Our target is a PAAR domain-containing protein, and this is the sequence we work with: MERQYDNELTPELLARLNHSSFTAEELAELDDEVRALVAEQEASRRQHPIIAIYRPAVAGCLTRNGGTGDEFNPDSEKGRKIRLKNGVWASVLTESCTVSYPDGSHARIVSSAGNRNRLNGQGVAVVGSILDNGDEIISTPQGSNIMIVREGAMLPDDFLVTPGV

Our starting design is a minibinder of 89 residues: SKDVEKAEREIQKLVNLAKREIKRLKIKDKEKKRQDVIKLMASFYSNLYEGEGKLFIPTQVNKKKDYATFAIDLDTFKLTFVDSTVKPN

Predicted structure:
């Protein structure tokens, strides 16, 4: 893995995330009804600025204590993969997915996006997710999928909460 | 659940609007059609992600912090229910 991405909300990233999905030329081409709906949504977003991001963790993610998220898809028909910049497809990790350490030991992911984003009934892991050994995912090799949190957002009660403790 | 059913209808309306715009603008390129659907959804939903030829839309469906995830097939533009914290109707 060449590059790792974290949850830092830099001014450059903020500017890109605040950019309209449509260019001014594209907006002008839309039907009046559709353009008005888009304008209403963009105005609403200006009232609720981005305050945080969380990046989905994929295989190859790194942890604070030197772990690496394992590639796996326990149900390949229902699993999801994200294409990395190097062209490799990496599986999206969830609760119960494993992390491997150089000494041959393993840990399991126990906190996640919870009900905000689920895969096969399990919450999607993110940068910031905690493992059952207390370690933390600190980066992920994918930079294209970003979970955005805006001011006033209603996050689910299980968002980044360690179950059963 | 009525909340999940309502959320699905709202997404379906946007899919239909995107398809109407694609037709009105006579867009023939498959990738351009796909991107136009994604762009319209991205105007309304912040946490979209792609996988396996689908656009996934996790969204809050009521004030009780219940969530549902829907998927749009990026080849057919068919909307399907994936999962939720409450049962669909």
């Amino acid at each position: 893995m060449e590059r790792q991405y974290d949850n830092e909300l830099t001014p450059e990233l903020l500017a890109r995330l605040n950019h309209s999905s449509f260019t001014a030329e594209e907006l002008a081409e839309l039907d009046d009804e559709v353009r008005a709906l888009v304008a209403e949504q963009e105005a609403s977003r200006r009232q609720h600025p981005i305050i945080a991001i969380y990046r989905p963790a994929v295989a190859g993610c790194l942890t604070r204590n030197g772990g690496t998220g394992d590639e796996f898809n326990p149900d390949s028909e229902k699993g999801r993969k994200i294409r990395l910049k190097n062209g490799v497809w990496a599986s999206v990790l969830t609760e119960s997915c494993t992390v491997s350490y150089p000494d041959g030991s393993h840990a399991r992911i126990v906190s996640s996006a919870g009900n905000r984003n689920r895969l096969n009934g399990q919450g999607v892991a993110v940068v910031g997710s905690i493992l059952d050994n207390g370690d933390e995912i600190i980066s992920t090799p994918q930079g294209s999928n970003i979970m955005i949190v805006r001011e006033g957002a209603m996050l689910p009660d299980d968002f980044l909460v360690t179950p059963g403790v | 659940s009525k909340d999940v059913e309502k959320a699905e209808r709202e997404i379906q309306k946007l899919v239909n609007l995107a398809k109407r715009e694609i037709k009105r603008l006579k867009i023939k390129d498959k990738e351009k059609k796909r991107q136009d659907v994604i762009k319209l959804m991205a105007s309304f939903y912040s946490n979209l992600y792609e996988g396996e030829g689908k656009l996934f839309i996790p969204t809050q469906v009521n004030k009780k912090k219940d969530y549902a995830t829907f998927a749009i097939d990026l080849d057919t533009f068919k909307l399907t229910f994936v999962d939720s914290t409450v049962k669909p109707n």

Let's begin with the site. On one side is a helical region of the target, where acidic E26, D31 and E33 lie near hydrophobic V34, L37 and V38. The binder meets it with two helices. On the other side are target strands and loops bearing R80, N145, I148 and R150, which the binder meets with its own strands and loops.

All the structures and binding effects here come from computation, not measurement. Each trial makes one or two substitutions in the current lead, the best design so far, and is compared with it.

## Trial 1: S43T/D83E

The S43T/D83E variant likely engages the target more strongly. In helix 2, threonine keeps serine's contacts with target V38 and R45 and, a methyl group larger, also reaches Q41. In strand 4, aspartate only grazes the target, while the longer glutamate rests against its R118 and L119 and hydrogen-bonds to the backbone of N120 and G121. Either substitution could be responsible, and both carry forward.

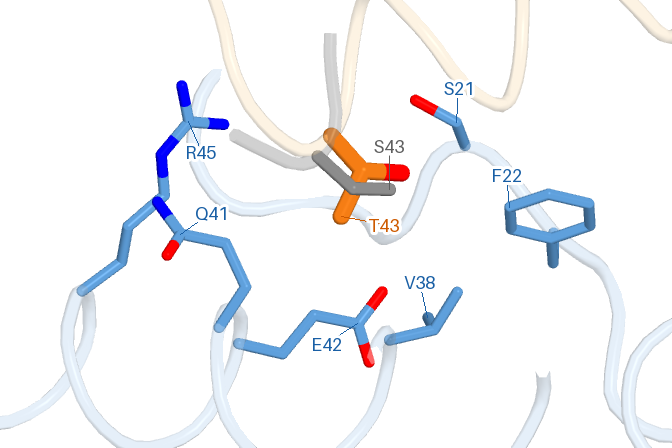
S43T, with the old side chain in gray, the new one in orange and target residues, including V38, Q41 and R45, in blue. Dashes in these pictures mark polar contacts in a single prediction; the text goes by what most predictions agree on, which may be fewer bonds.

## Trial 2: P58Q/E83A

With P58Q/E83A, the binder is predicted to bind about as before. Alanine gives up glutamate's hold on the target's 118–121 loop, while glutamine in strand 2 settles against target N117, which proline only skims. A gain may offset a loss, or neither may matter much. We keep the current lead.

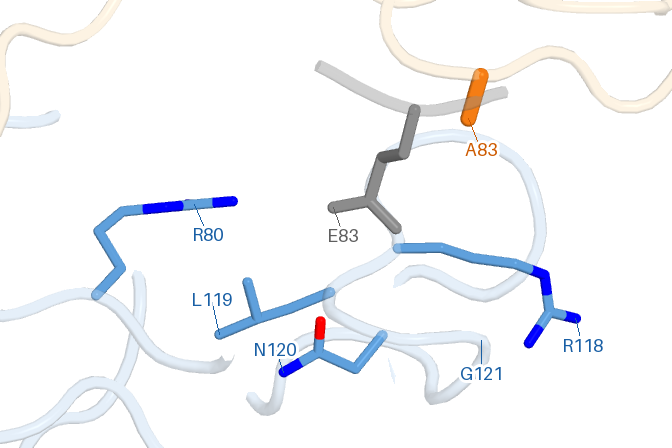
E83A beside target R118, L119, N120 and G121.

## Trial 3: R20P

As far as predicted binding goes, R20P is detrimental. Arginine in helix 1 forms a salt bridge with target E33, and proline offers no lasting contact in its place. Binder R24 and K32 lose contacts too. Proline lacks the backbone NH that a helix relies on, so it may disturb more than its own position. R20 stays.

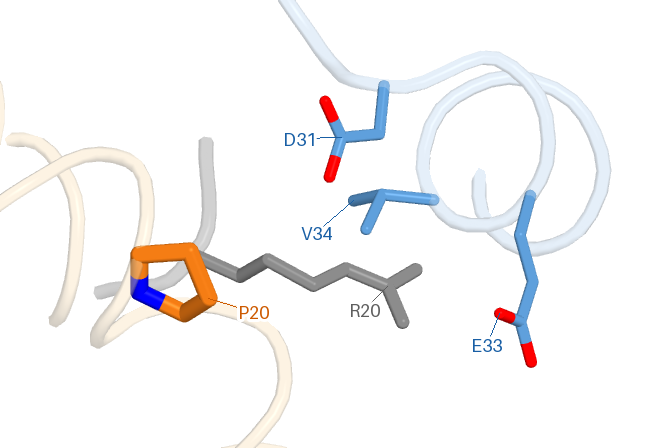
R20P near target D31, E33 and V34.

## Trial 4: Y49M

Y49M makes the binder bind better, according to the prediction. Tyrosine in strand 1 lies against target R80 and N145 and hydrogen-bonds to R80. Methionine instead reaches target P56 and V92, a nonpolar patch that plausibly suits a flexible, hydrophobic side chain. Because this substitution comes alone, we can give it the credit, and it joins the current lead.

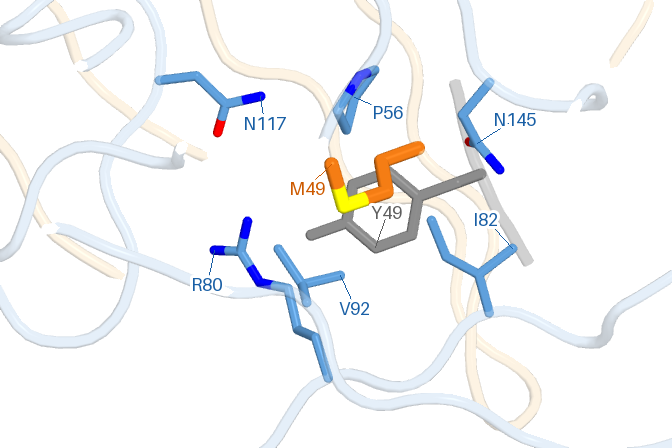
Y49M among target P56, R80, V92 and N145.

## Trial 5: M49T/T85Q

Incorporating M49T/T85Q is expected to reduce affinity. Threonine at 49 leaves target P56 and V92 for R80 and N145, tyrosine's former partners. Glutamine at loop position 85 keeps the contact with target N115 and adds R118. Losing the nonpolar patch would fit trial 4, though we cannot separate the two effects. Neither substitution is kept.

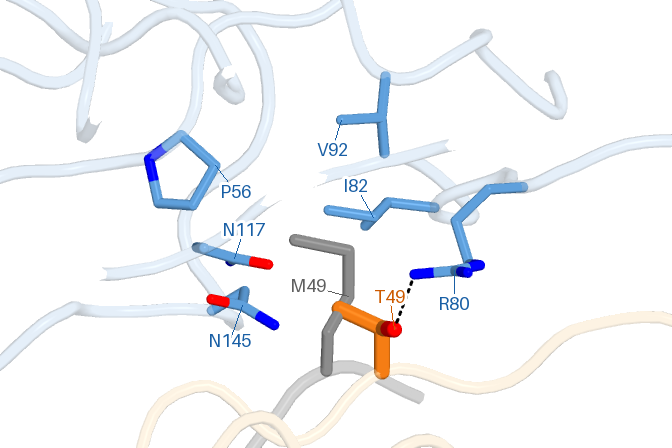
M49T with target P56, R80, V92 and N145.

## Trial 6: F44R

The F44R variant's engagement with the target likely fades. Phenylalanine in helix 2 sits against target L37 and Q41, whereas arginine retains only Q41. Next door, binder T43 loses its backbone hydrogen bond to target R45. A charged side chain is probably a poor partner for the leucine, and we keep F44.

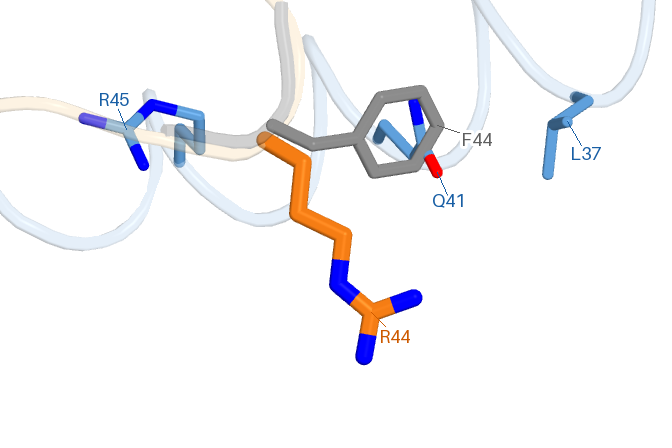
F44R facing target L37, Q41 and R45.

## Trial 7: T43Q/E83M

Carrying T43Q/E83M, the binder is predicted to bind far less readily. Glutamine gains a hydrogen bond to the backbone of target S21 but loses Q41. Methionine still touches target R118, yet cannot replace glutamate's hydrogen bonds to N120 and G121. Remember that trial 2 gives up those bonds with little net effect, so their loss alone may not explain this drop. We discard the pair.

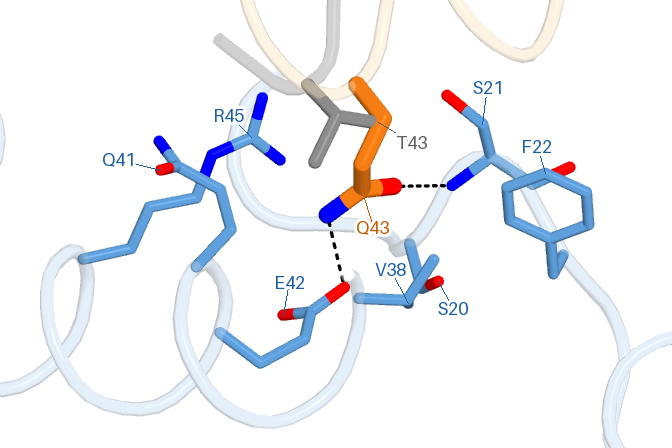
T43Q amid target S21, V38, Q41 and R45.

## Trial 8: E21M

For modelled binding, E21M is strongly detrimental. Glutamate in helix 1 sits close to target D31, which looks unfavorable because both are negative. But it also hydrogen-bonds to that residue's backbone and fits against target L30 and V34. Methionine contacts target F22 and L30 instead, and binder R24 loses its bond to the backbone of target E29. These backbone bonds seem to outweigh any repulsion. E21 stays.

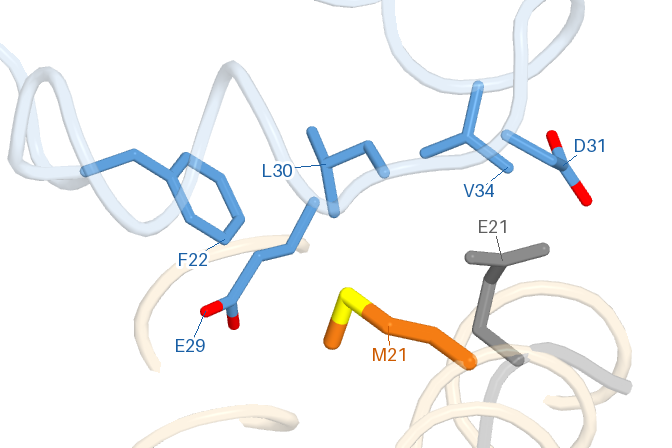
E21M alongside target F22, L30, D31 and V34.

## Trial 9: F44W/Y45W

The prediction for F44W/Y45W is that it makes the binder bind far worse. W44 touches target L37 and Q41, just as phenylalanine does, and W45, in the following loop, loses only a faint contact with target R45. Farther away, the links from binder K32 to target E26 and from binder E50 to target N145 disappear. Perhaps the bulkier rings alter how the binder sits. Neither carries forward.

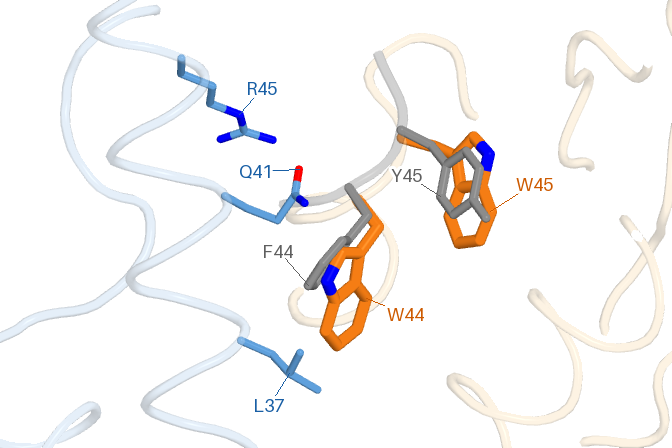
F44W/Y45W next to target L37, Q41 and R45.

## Trial 10: E50F

Incorporating E50F is expected to leave affinity about the same. This strand 1 position hydrogen-bonds to target N145 through its backbone, and phenylalanine does so just as glutamate does. That may be why so different a side chain is tolerated. The current lead is unchanged.

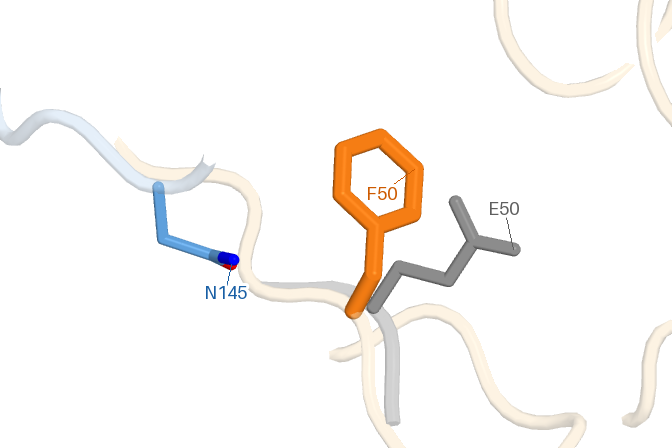
E50F beside target N145.

## Trial 11: L25Y

The L25Y variant's engagement likely falls sharply. Leucine in helix 1 hardly reaches target E29, while tyrosine leans on it and hydrogen-bonds to its backbone. Binder L17 and R20 gain contacts as well. These apparent gains do not explain the result, and we keep L25.

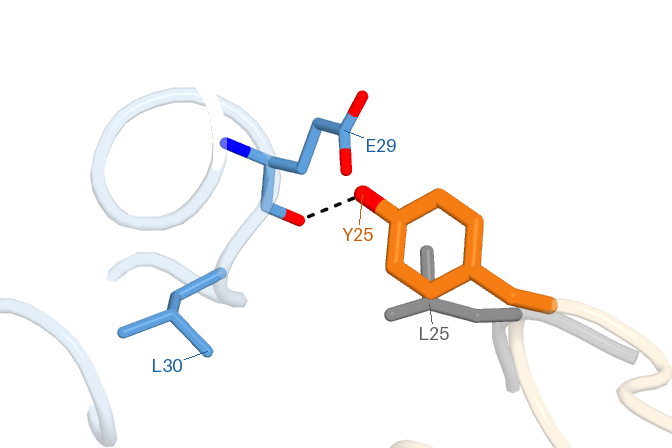
L25Y near target E29 and L30.

## Trial 12: K39M/F44W

With K39M/F44W, the modelled binder binds much less readily. Methionine in helix 2 preserves lysine's contacts with target S21 and F22 but has no charge to pair with E26. Tryptophan adds target V38 to L37 and Q41. Both W44 variants fare very poorly, which casts suspicion on the larger ring, but neither isolates it. This pair is dropped too.

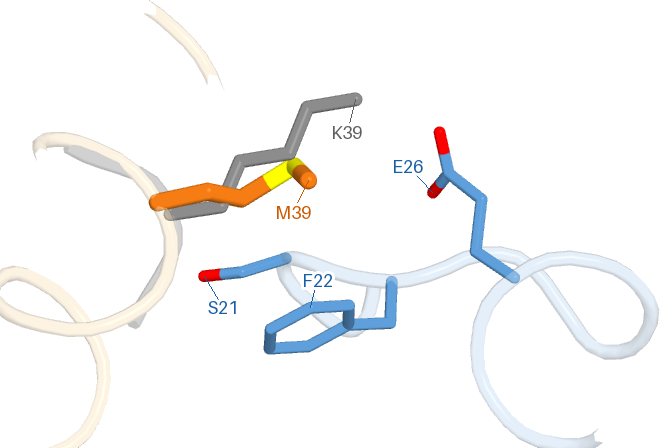
K39M with target S21, F22 and E26.

## Trial 13: F44D

As far as computed binding goes, F44D is detrimental. Aspartate leaves target L37 and Q41 for I148 and a salt bridge with R150. The binder shifts on the target, and its L40, A42 and T43 lose contacts. The new charge pair apparently cannot make up for unseating helix 2, so F44 remains.

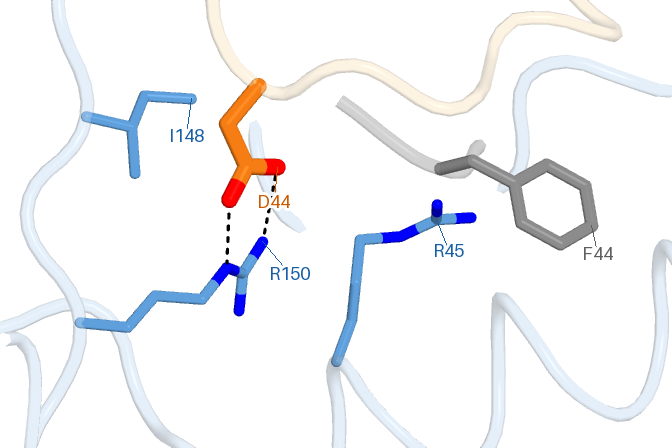
F44D near target R45, I148 and R150, with the old binder laid onto the new pose.

## Trial 14: S46D/G51S

S46D/G51S is predicted to make the binder bind better. In the current lead, both positions only brush the target. Aspartate in the loop now forms salt bridges with target R45 and R150, and its backbone hydrogen-bonds to that of I148. Serine in strand 1 meets target R80 and bonds to the backbone of K81. An acid between two arginines is an attractive explanation, but the serine may contribute too. Both enter the current lead.

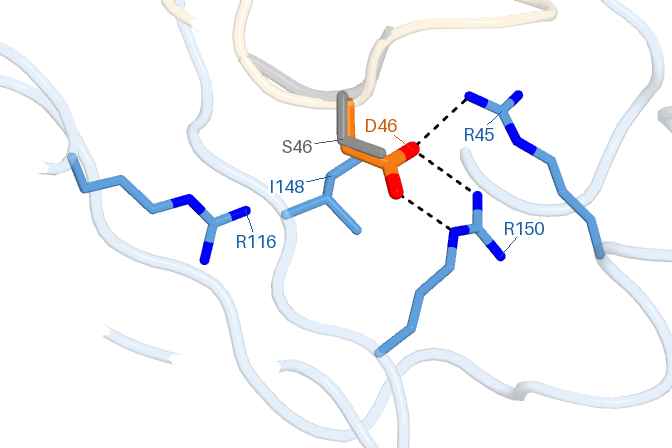
S46D among target R45, R116, I148 and R150.

## Trial 15: K33A

Incorporating K33A is not expected to alter affinity appreciably. Neither lysine nor alanine at this helix 2 position makes a persistent contact with the target, so there is presumably little to lose. We stay with the current lead.

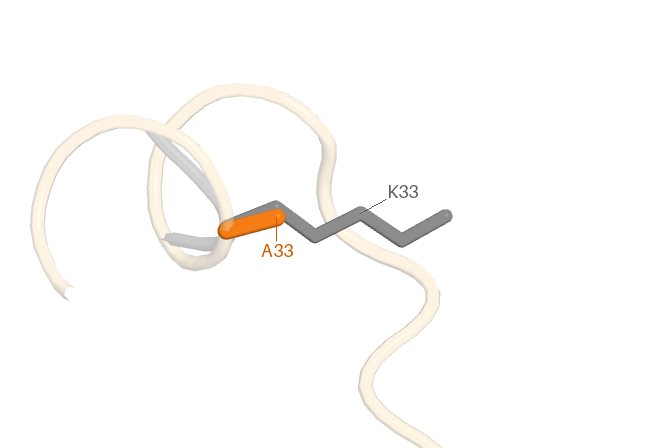
K33A, with no target residue close enough to be drawn.

## Trial 16: E50D

The E50D variant's engagement likely remains steady. Aspartate loses the backbone hydrogen bond to target N145 and only skims that residue and K81, while binder M49 picks up contacts with target R80 and N145. Either the bond matters little or other contacts compensate. E50 stays.

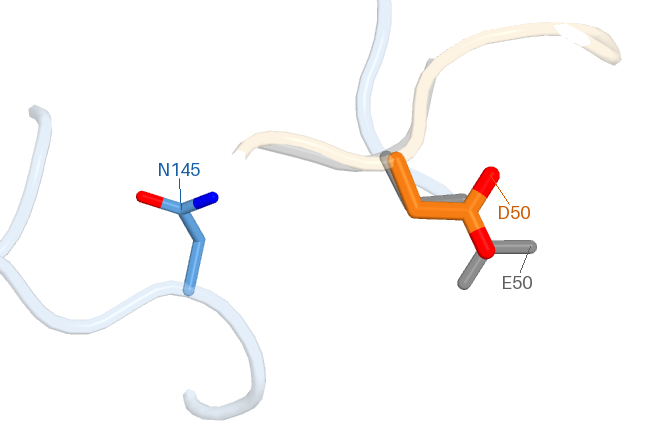
E50D next to target N145.

## What this target wants

The best design overall comes from trial 14 and carries S43T/S46D/Y49M/G51S/D83E. It is predicted to bind far better than the start, with a confidently modelled interface, and this is its sequence: SKDVEKAEREIQKLVNLAKREIKRLKIKDKEKKRQDVIKLMATFYDNLMESEGKLFIPTQVNKKKDYATFAIDLDTFKLTFVESTVKPN

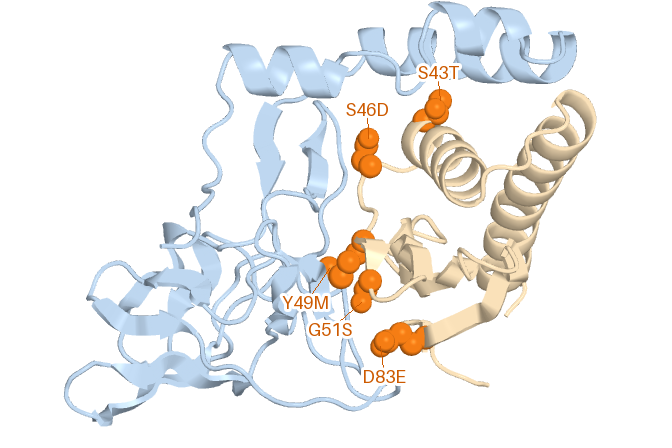
The whole final complex, with the target in pale blue, the binder in pale orange and the side chains that differ from the start as orange spheres.

So what do the predictions favor? Facing the target's acidic region, they favor arginine at binder position 20 and glutamate at 21, which bonds to the backbone of target D31 despite the like charge. The best design also keeps K32 and K39 paired with target E26. Against target L37 and Q41, phenylalanine is the best side chain tried at binder position 44.

Across the strands and loops, they favor a flexible, hydrophobic methionine at binder position 49, reaching target P56 and V92. Further support comes only in pairs: binder D46, between target R45 and R150, with a small polar S51; and a compact T43 with E83, which reaches the backbone of target N120 and G121. Binder positions 33 and 50 tolerate the substitutions tried.

The predictions argue against giving the binder proline at 20, methionine at 21, tyrosine at 25 or either charge at 44, and less certainly against tryptophan at 44. As L25Y and F44D remind us, a new contact does not by itself mean better predicted binding.